# Antibody edits against fungal glutaredoxin

The site on glutaredoxin, a small thiol redox protein, posed a mixed chemical problem. Exposed hydrophobic side chains lay among basic and acidic ones, so an antibody Fv had to cover nonpolar surface while accommodating both kinds of charge. All structures and binding effects here came from a prediction model, not from laboratory tests.

Target sequence: MSEETKKAIHEAVTSAPVVLFMKGTPEAPACGFSRATIQILGQQGVDPAKFAAYNVLEDPDLRTGIKEYSDWPTIPQLYVSSEFVGGCDIIMSMAQSGELAEVLEKANALVPEEEEPAKGESAKEEPTKEEKA

Starting design: VH: EVQLVESGGGLVQPGGSLRLSCAASGFTFSLFWMSWVRQAPGKGLEWVANIENVWGDTYYLDSLKGRFTISRDNAKNSLYLQMNSLRAEDTAVYYCARLGGDLGDALDPWGQGTLVTVSS VL: DIQMTQSPSSLSASVGDRVTITCRASQGIYDELAWYQQKPGKAPKLLLYATSYLHSGVPSRFSGSGSGTDFTLTISSLQPEDFATYYCQQFDGNRATFGQGTKVEIK

Folding the sequences together gives this model.
């Protein structure tokens, strides 16, 4: 991949405590694996202010480059504290074991304890693109 | 253990109908796209239909549109194929298969298949 | 629709031979190609996904390469249990397409 693409991926990976590369957007996932990952993150209580999502369908260089960057051949890809965590199946396994909650807590990525997610429907749905790094 | 088990195949007359079922276990069915793939005797694999898990959007081999309907029931971990106006060329083993996950849109696992024979 | 064309349609080879099967897509599919092995009377089994990644339990004599439109499955040293038909497959986000298959026969 080009040096420009590599730099852009690194900037994206470091742009927030929790970064997801996905097909589609959090509001309109384009595949079930991306939807499942978004739902799991919401169920874990990830703070929307600590989360960034990148839609690989809009950027062919990103779609190919992120697979090389992580040495992981599929989408979605989750990064926490700028470290690759896994794809959908790994994230689901970690959620079931409690390991995902531990990783997210260490990253200070969870909604503060005084705020309660009353429904299983994802956290606040602001546009999650580039609001904050 | 991940399993897919097809049922509902059998002998049917031309113009008849048949409904195939696929029971899934060992994974979270609602997280995955599902597929039907068929294989006529002595022939290659032919994709029949996909169903998306979130919105339930369906996709078909063009020659089968209007005759075949893929559906799913996530509460029952079940995939279905309704086949209407059956013709001799629909004779095949029908496989259900799970699409993708961390396997990059590949089909894994496959069921063992169910035989549909369309004969007068 | 993306057409998948395999070559050859069939081949015969001896145990120990290097076997190469090609698959060509009618338009670019990145690295998003899978290979399947099917033995008579059995369901297909996934061999490789994402062009070059071996599925669990697949022997290392199987390898895949390619990108864009041209892809190759290689068996580095053919074994008796590799007698089978091999299929490539792509998924365009909505619809899947298989190649027509390549039958590998052991002499």
């Amino acid at each position: 991949m080009s040096e420009e693409t590599k730099k852009a991926i690194h900037e994206a990976v470091t742009s927030a405590p929790v970064v997801l590369f996905m097909k589609g957007t959090p509001e309109a996932p384009a595949c079930g694996f991306s939807r499942a990952t978004i739902q799991i993150l919401g169920q874990q209580g990830v703070d929307p202010a600590k989360f960034a999502a990148y839609n690989v369908l809009e950027d062919p260089d990103l779609r190919t480059g992120i697979k090389e960057y992580s040495d992981w051949p599929t989408i979605p890809q989750l990064y926490v504290s700028s470290e690759f965590v896994g794809g959908c199946d790994i994230i689901m396994s970690m959620a079931q074991s409690g390991e995902l909650a531990e990783v997210l807590e260490k990253a200070n990525a969870l909604v503060p304890e005084e705020e309660e997610p009353a429904k299983g429907e994802s956290a606040k749905e602001e546009p999650t693109k580039e609001e904050k790094a | 253990e991940v399993q897919l088990v097809e049922s509902g195949g059998g002998l049917v007359q031309p113009g008849g109908s048949l409904r195939l079922s696929c029971a899934a276990s060992g994974f979270t069915f609602s997280l995955f796209w599902m597929s039907w793939v068929r294989q006529a005797p002595g022939k290659g694999l032919e994709w029949v239909a996909n169903i998306e898990n979130v919105w339930g959007d369906t996709y078909y081999l063009d020659s089968l549109k209007g005759r075949f309907t893929i559906s799913r029931d996530n509460a029952k971990n079940s995939l279905y194929l309704q086949m209407n106006s059956l013709r001799a060329e629909d004779t095949a083993v029908y496989y259900c298969a799970r699409l993708g996950g961390d396997l990059g849109d590949a089909l894994d696992p496959w069921g063992q298949g169910t035989l549909v024979t369309v004969s007068s | 629709d993306i057409q998948m064309t395999q070559s050859p349609s069939s081949l015969s080879a001896s145990v120990g031979d290097r076997v190469t099967i090609t698959c060509r897509a009618s338009q670019g599919i990145y690295d998003e190609l899978a290979w399947y092995q099917q033995k008579p009377g059995k369901a297909p089994k996934l061999l490789l996904y994402a062009t070059s990644y071996l599925h669990s339990g697949v022997p290392s004599r199987f390898s895949g390469s390619g990108s864009g439109t041209d892809f190759t499955l290689t068996i580095s040293s053919l074994q008796p249990e590799d007698f089978a038909t091999y299929y490539c497959q792509q998924f365009d986000g909505n619809r899947a397409t298989f190649g027509q298959g390549t039958k590998v026969e052991i002499k």

Numbering runs sequentially along each chain rather than by an antibody scheme. Binder residues are marked heavy or light, and all others belong to the target. The starting design served as the first running best.

## 1. Heavy Glu52Ser + light Tyr53Leu

Heavy Glu52 had no consistent partner, while light Tyr53 rested on Pro73. With these edits, predicted affinity fell, and the variant was dropped. The model could not place it reliably, so contacts offered no explanation.

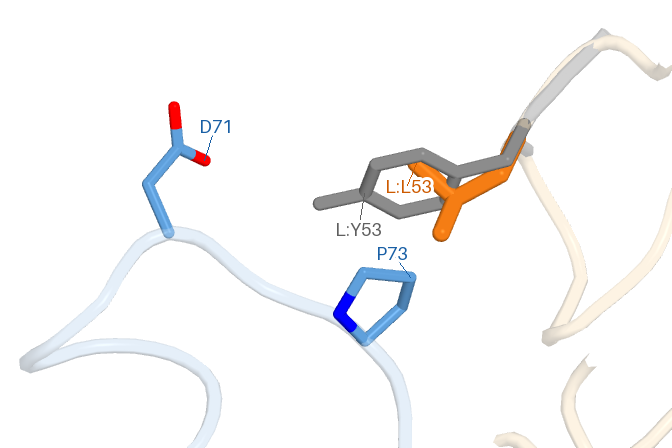
Light Tyr53Leu overlaid on the earlier pose near Asp71 and Pro73, with the old side chain gray, the new one orange and target residues blue. Each close-up shows one of several predicted models, with close polar atoms joined by dashes; the text goes by what most predictions agree on, which may be fewer bonds.

## 2. Heavy Leu31Asn + heavy Val54Ile

Heavy Leu31 lay against Met92, and heavy Val54 had no regular contact. Introduced into the running best, the pair produced no net change in predicted binding and was not kept. The asparagine hydrogen-bonded to Gln96 while the isoleucine reached Met92, perhaps replacing the leucine's hydrophobic contact.

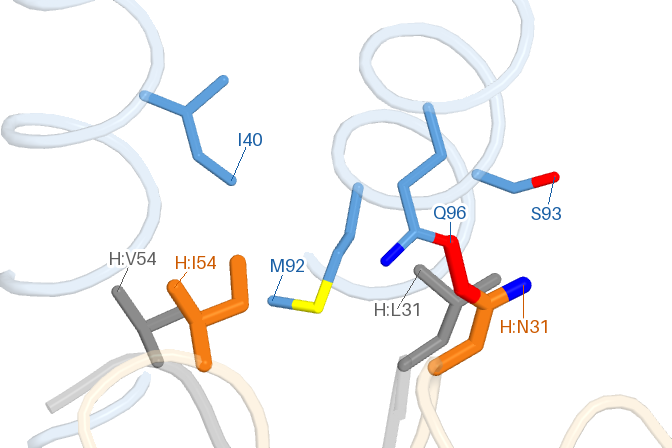
Heavy Leu31Asn + heavy Val54Ile near Ile40, Met92 and Gln96, with the old binder overlaid on the new pose.

## 3. Heavy Leu31Met + light Tyr53Asp

The original residues touched Met92 and Pro73, respectively. This form was predicted to perform far worse than the running best and was discarded. No trustworthy pose emerged. Repulsion between the new aspartate and nearby Asp71 was one possible cause.

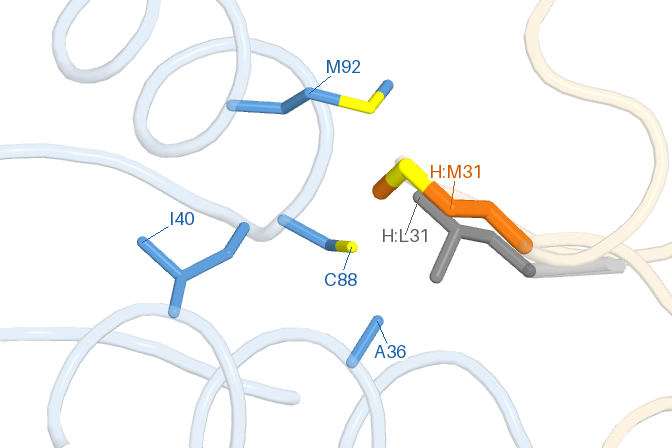
Heavy Leu31Met overlaid on the earlier pose near Ile40 and Met92.

## 4. Heavy Trp33Phe + light Tyr53Arg + light Asn94Asp

Heavy Trp33 sat against Gly32, light Tyr53 covered Pro73, and light Asn94 had no lasting contact. The predicted effect was favorable, and the variant became the running best.

Heavy Phe33 met both Gly32 and the target's Phe33, suggesting that the smaller ring fitted more closely. Light Arg53 kept Pro73 and formed a salt bridge with Asp71, while light Asp94 remained unpaired. The unedited heavy Glu52 gained a salt bridge with Arg35. No edit could be credited alone.

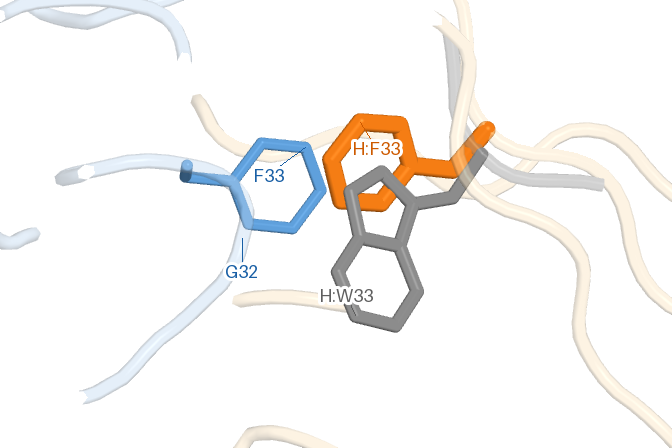
Heavy Trp33Phe beside target Gly32 and Phe33, with the old binder overlaid on the new pose.

## 5. Heavy Val54Ile + heavy Asp57Arg + light Gly93Asp

Heavy Val54 grazed Ala36, heavy Asp57 formed a salt bridge with Arg35, and light Gly93 brushed Cys31 and Gly32. With these edits present, the modelled hold tightened, and all were carried forward.

Heavy Ile54 nestled against Ala36 and Ile40. Light Asp93 found no stable partner, but light Asp94 gained a hydrogen bond to the Gly32 backbone. These gains may have outweighed placing heavy Arg57 against the like-charged Arg35.

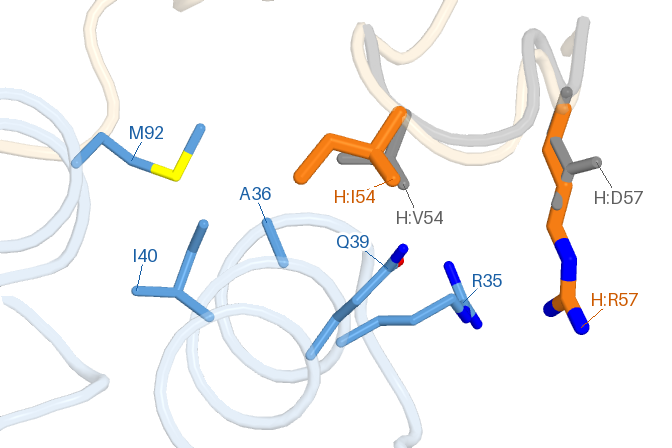
Heavy Val54Ile + heavy Asp57Arg near Arg35, Ala36 and Ile40.

## 6. Heavy Phe33Ile + heavy Arg57Phe

Heavy Phe33 touched target Gly32 and Phe33, and heavy Arg57 lay along Arg35. Predicted affinity held steady, so the running best stayed. The isoleucine kept the same partners, suggesting that a ring was optional. Heavy Phe57 met Arg35 without charge repulsion, and heavy Tyr59 hydrogen-bonded to Arg35, but light Arg53 lost a hydrogen bond to the Asp71 backbone.

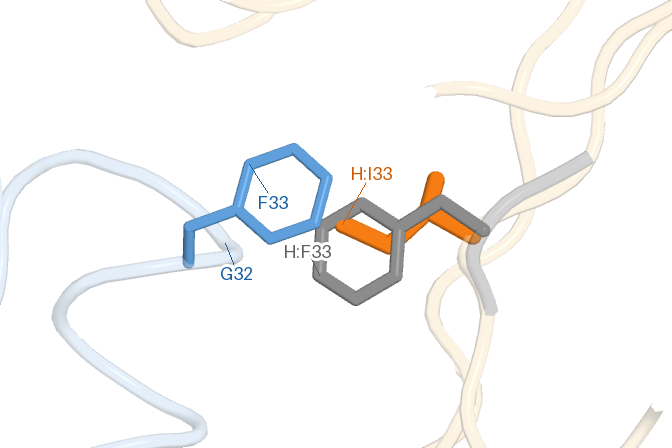
Heavy Phe33Ile beside target Gly32 and Phe33.

## 7. Heavy Phe33Val + heavy Tyr59Phe

Heavy Phe33 spanned target Gly32 and Phe33, while heavy Tyr59 only skimmed Arg35. The edits produced a loss in predicted binding and were dropped.

Valine retained the target's Phe33 but seemed too short to reach Gly32. Heavy Phe59 still skimmed Arg35, with no hydroxyl to offer. Hydrogen bonds from heavy Trp55 to Gln39, light Arg53 to Asp71 and light Asp94 to Gly32 also disappeared.

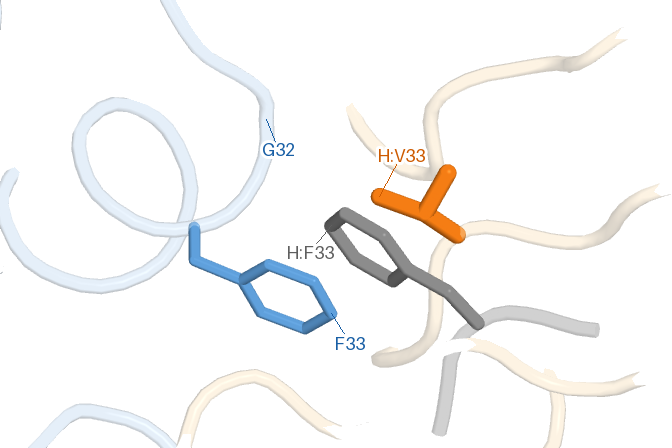
Heavy Phe33Val beside target Gly32 and Phe33.

## 8. Heavy Leu31Asn

Heavy Leu31 now contacted Met92 and Ser93. The asparagine form was predicted to perform on a par with the running best and was not retained. It kept Met92 and hydrogen-bonded to Gln96, while heavy Trp55 lost its bond to Gln39, possibly an even exchange.

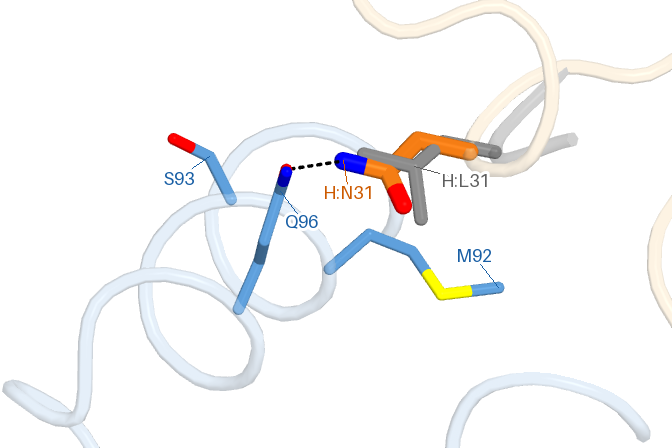
Heavy Leu31Asn near Met92, Ser93 and Gln96.

## 9. Light Tyr49Trp

Light Tyr49, a framework residue, made only glancing contact with Pro73. The edit had no appreciable predicted effect and was set aside. The larger ring rested on Pro73, but heavy Trp55 again lost its Gln39 bond, which may have offset the extra packing.

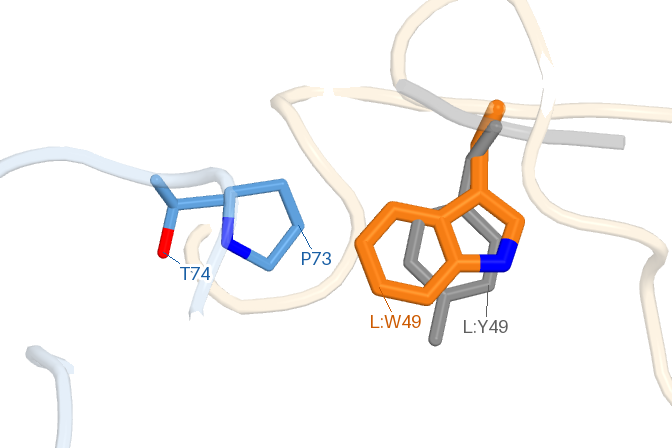
Light Tyr49Trp near Pro73 and Thr74.

## 10. Heavy Trp55Asp + light Tyr30Asp

Heavy Trp55 lay against Arg35 and Gln39 and hydrogen-bonded to the latter, while light Tyr30 leaned on Arg63. With both aspartates present, the modelled hold tightened, giving a new running best.

Heavy Asp55 preserved the Gln39 bond without the bulky ring. Light Asp30 kept the Arg63 packing and formed salt bridges with Arg63 and Lys67. An acid plausibly suited this basic patch, even though light Glu32 lost its bridge to Lys67 and light Arg53 its bond to the Asp71 backbone.

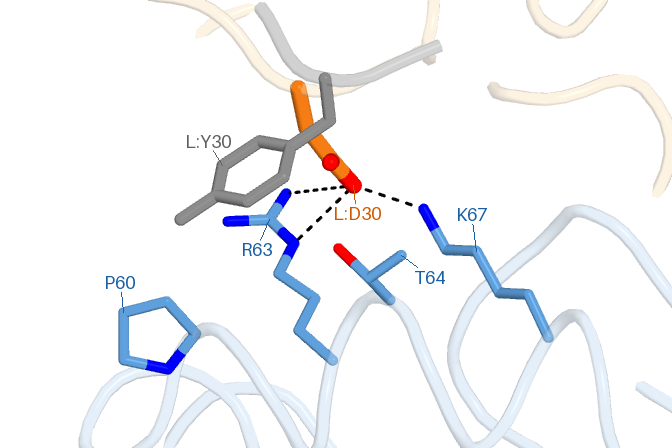
Light Tyr30Asp near Arg63 and Lys67.

## 11. Heavy Leu31Asn

In this background, heavy Leu31 touched Met92, Ser93 and Gln96. Through this edit, predicted affinity rose, and it was kept. The asparagine contacted only Met92, so contacts did not explain the gain. The same edit had been neutral in variant 8, suggesting that its value depended on the rest of the binder.

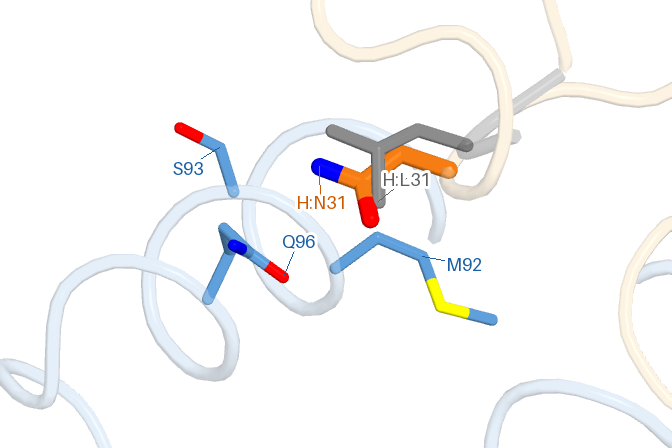
Heavy Leu31Asn near Met92, Ser93 and Gln96.

## 12. Heavy Asp105Gly + light Phe91Asn

Heavy Asp105 pressed against the target's Phe33, and light Phe91 had no consistent partner. Introduced into the running best, the pair produced a gain in predicted binding and was adopted.

Both new residues only grazed the target's Phe33. Elsewhere, heavy Glu52 reached Gly32, and salt bridges formed from light Glu32 to Arg63 and light Asp92 to Lys23. Removing charge and bulk beside the target's ring may have let the surrounding loops settle.

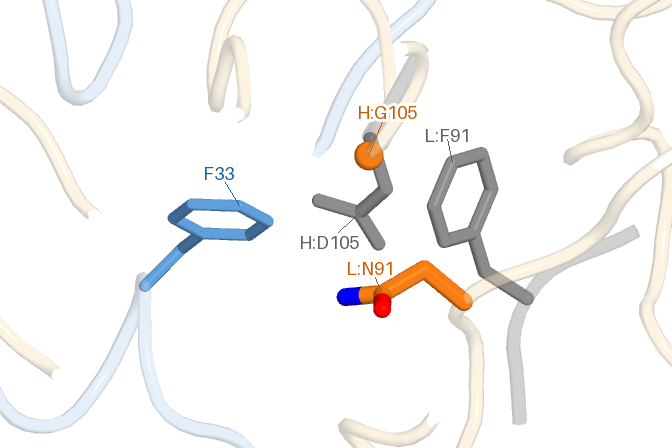
Heavy Asp105Gly + light Phe91Asn around target Phe33.

## 13. Heavy Gly101Ala + light Arg53Pro + light Asp92Glu

The heavy Gly101 backbone hydrogen-bonded to Asp89, light Arg53 engaged Asp71 and Pro73, and light Asp92 paired with Lys23 and Arg63. This form was predicted to match the running best, which stayed.

The alanine kept the backbone bond and added packing against target Phe33 and Cys88, and the glutamate preserved the salt bridges. The proline kept only Pro73, and heavy Glu52 left Gly32. Gains and losses may have cancelled.

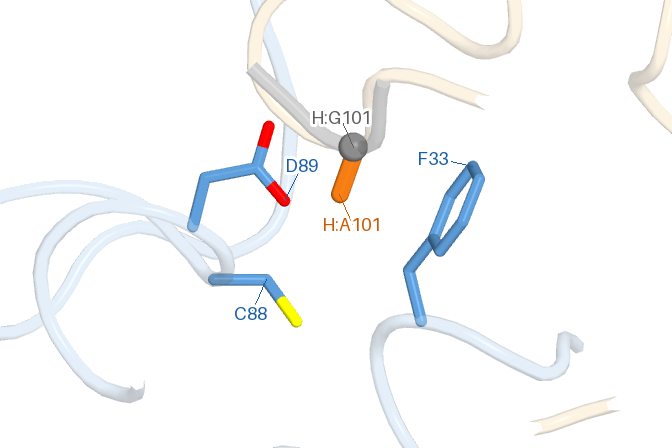
Heavy Gly101Ala near target Phe33, Cys88 and Asp89.

## 14. Heavy Phe33Trp + heavy Gly105Asp + light Asp30Tyr

These edits restored starting residues. Heavy Phe33 had covered target Gly32, Phe33 and Ala36, heavy Gly105 had grazed target Phe33, and light Asp30 had paired with Arg63 and Lys67. The predicted effect was strongly unfavorable, and the variant was discarded.

The tryptophan missed Ala36, the aspartate again pressed on target Phe33, and the tyrosine touched Arg63 without salt bridges. Heavy Glu52 and heavy Ile54 also lost some packing. Together, these changes apparently outweighed new links from heavy Asn31 to Gln96 and heavy Asp55 to Arg35.

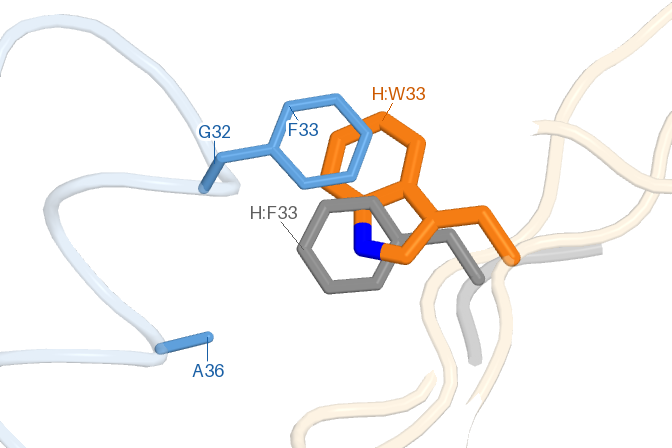
Heavy Phe33Trp near target Gly32, Phe33 and Ala36.

## 15. Light Arg53Phe

Light Arg53 paired with Asp71 and lay on Pro73. With phenylalanine there, the modelled hold was unchanged, and the edit was not kept. The ring retained Pro73, the heavy Asp102 backbone gained a bond to Thr74, and heavy Glu52 left Gly32. The Asp71 salt bridge appeared dispensable in this background.

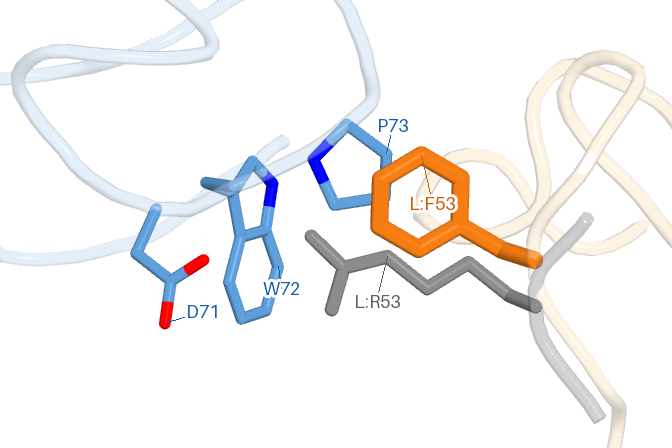
Light Arg53Phe near Asp71, Trp72 and Pro73.

## 16. Heavy Ile54Leu + light Asp30Glu + light Asp92Gly

Heavy Ile54 touched Ala36, Gln39, Ile40 and Met92. Light Asp30 paired with Arg63 and Lys67, and light Asp92 with Lys23 and Arg63. Predicted affinity held steady, leaving the running best in place.

Leucine kept the same partners, glutamate bridged only to Arg63, and glycine lost contact. The shifts at heavy Asp102 and heavy Glu52 seen in variant 15 recurred. The remaining light-chain acids may have sufficed for the basic patch.

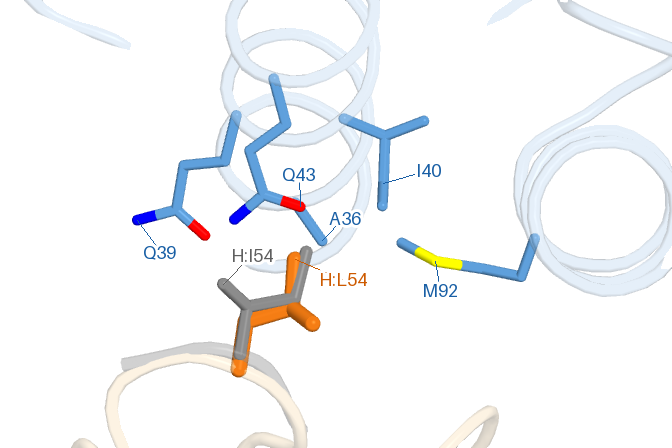
Heavy Ile54Leu near Ala36, Gln39, Ile40 and Met92.

## 17. Heavy Asp102Ser + light Asp30Ile

Heavy Asp102 lay against Trp72, Gly87 and Asp89 and hydrogen-bonded to the backbone of Cys88, Asp89 and Ile90. Light Asp30 paired with Arg63 and Lys67. The edits produced a loss in predicted binding and were dropped.

Serine bonded to Asp89 but gave up the backbone of Cys88 and Ile90, and isoleucine touched Arg63 without salt bridges. The lost carboxylate had probably been accepting bonds from backbone amides at the start of a helix, which could justify its closeness to the acidic Asp89. Either edit could have caused the decline, which new bonds to Gln96 and Thr74 did not prevent.

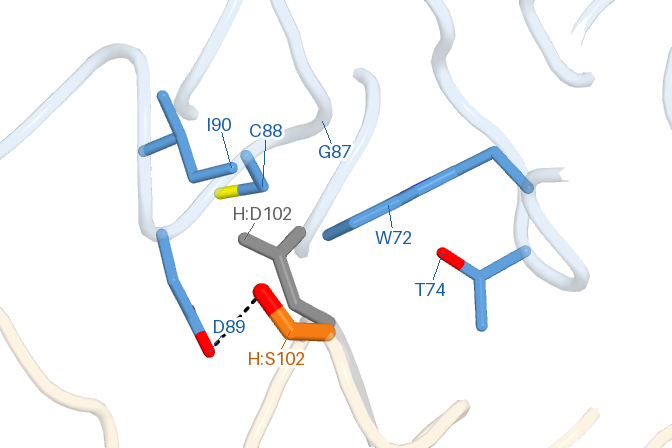
Heavy Asp102Ser near Trp72, Cys88, Asp89 and Ile90.

## The resulting design

Variant 12 was the best overall, with a confidently modelled interface and far better predicted binding than the start. It combined the edits of variants 4, 5, 10, 11 and 12.

Final design: VH: EVQLVESGGGLVQPGGSLRLSCAASGFTFSNFFMSWVRQAPGKGLEWVANIENIDGRTYYLDSLKGRFTISRDNAKNSLYLQMNSLRAEDTAVYYCARLGGDLGGALDPWGQGTLVTVSS VL: DIQMTQSPSSLSASVGDRVTITCRASQGIDDELAWYQQKPGKAPKLLLYATSRLHSGVPSRFSGSGSGTDFTLTISSLQPEDFATYYCQQNDDDRATFGQGTKVEIK

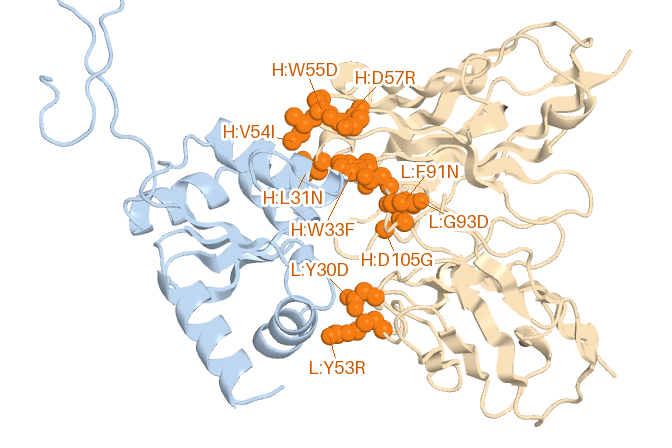
The final complex, with the target pale blue, the binder pale orange and side chains that differ from the start as orange spheres.

## What the predictions favored

The predictions favored a medium-sized hydrophobe, phenylalanine or isoleucine, at heavy 33 against target Gly32 and Phe33. They also favored isoleucine or leucine at heavy 54 against Ala36, Ile40 and Met92. Small neutral residues at heavy 105 and light 91 did well together, and asparagine at heavy 31 helped in one background.

Carboxylates suited the polar regions: heavy 102 at the Cys88–Ile90 backbone, heavy 52 and 55 near Arg35 and Gln39, and light 30, 31, 32 and 92 facing Lys23, Arg63 and Lys67, though light 92 appeared expendable. Light 53 covered Pro73 about equally well with arginine, phenylalanine or proline.

The choices to avoid, each inferred from combined edits, were tryptophan or valine at heavy 33, an uncharged residue at light 30, aspartate or leucine at light 53, serine at heavy 52 or 102, and a return to aspartate at heavy 105.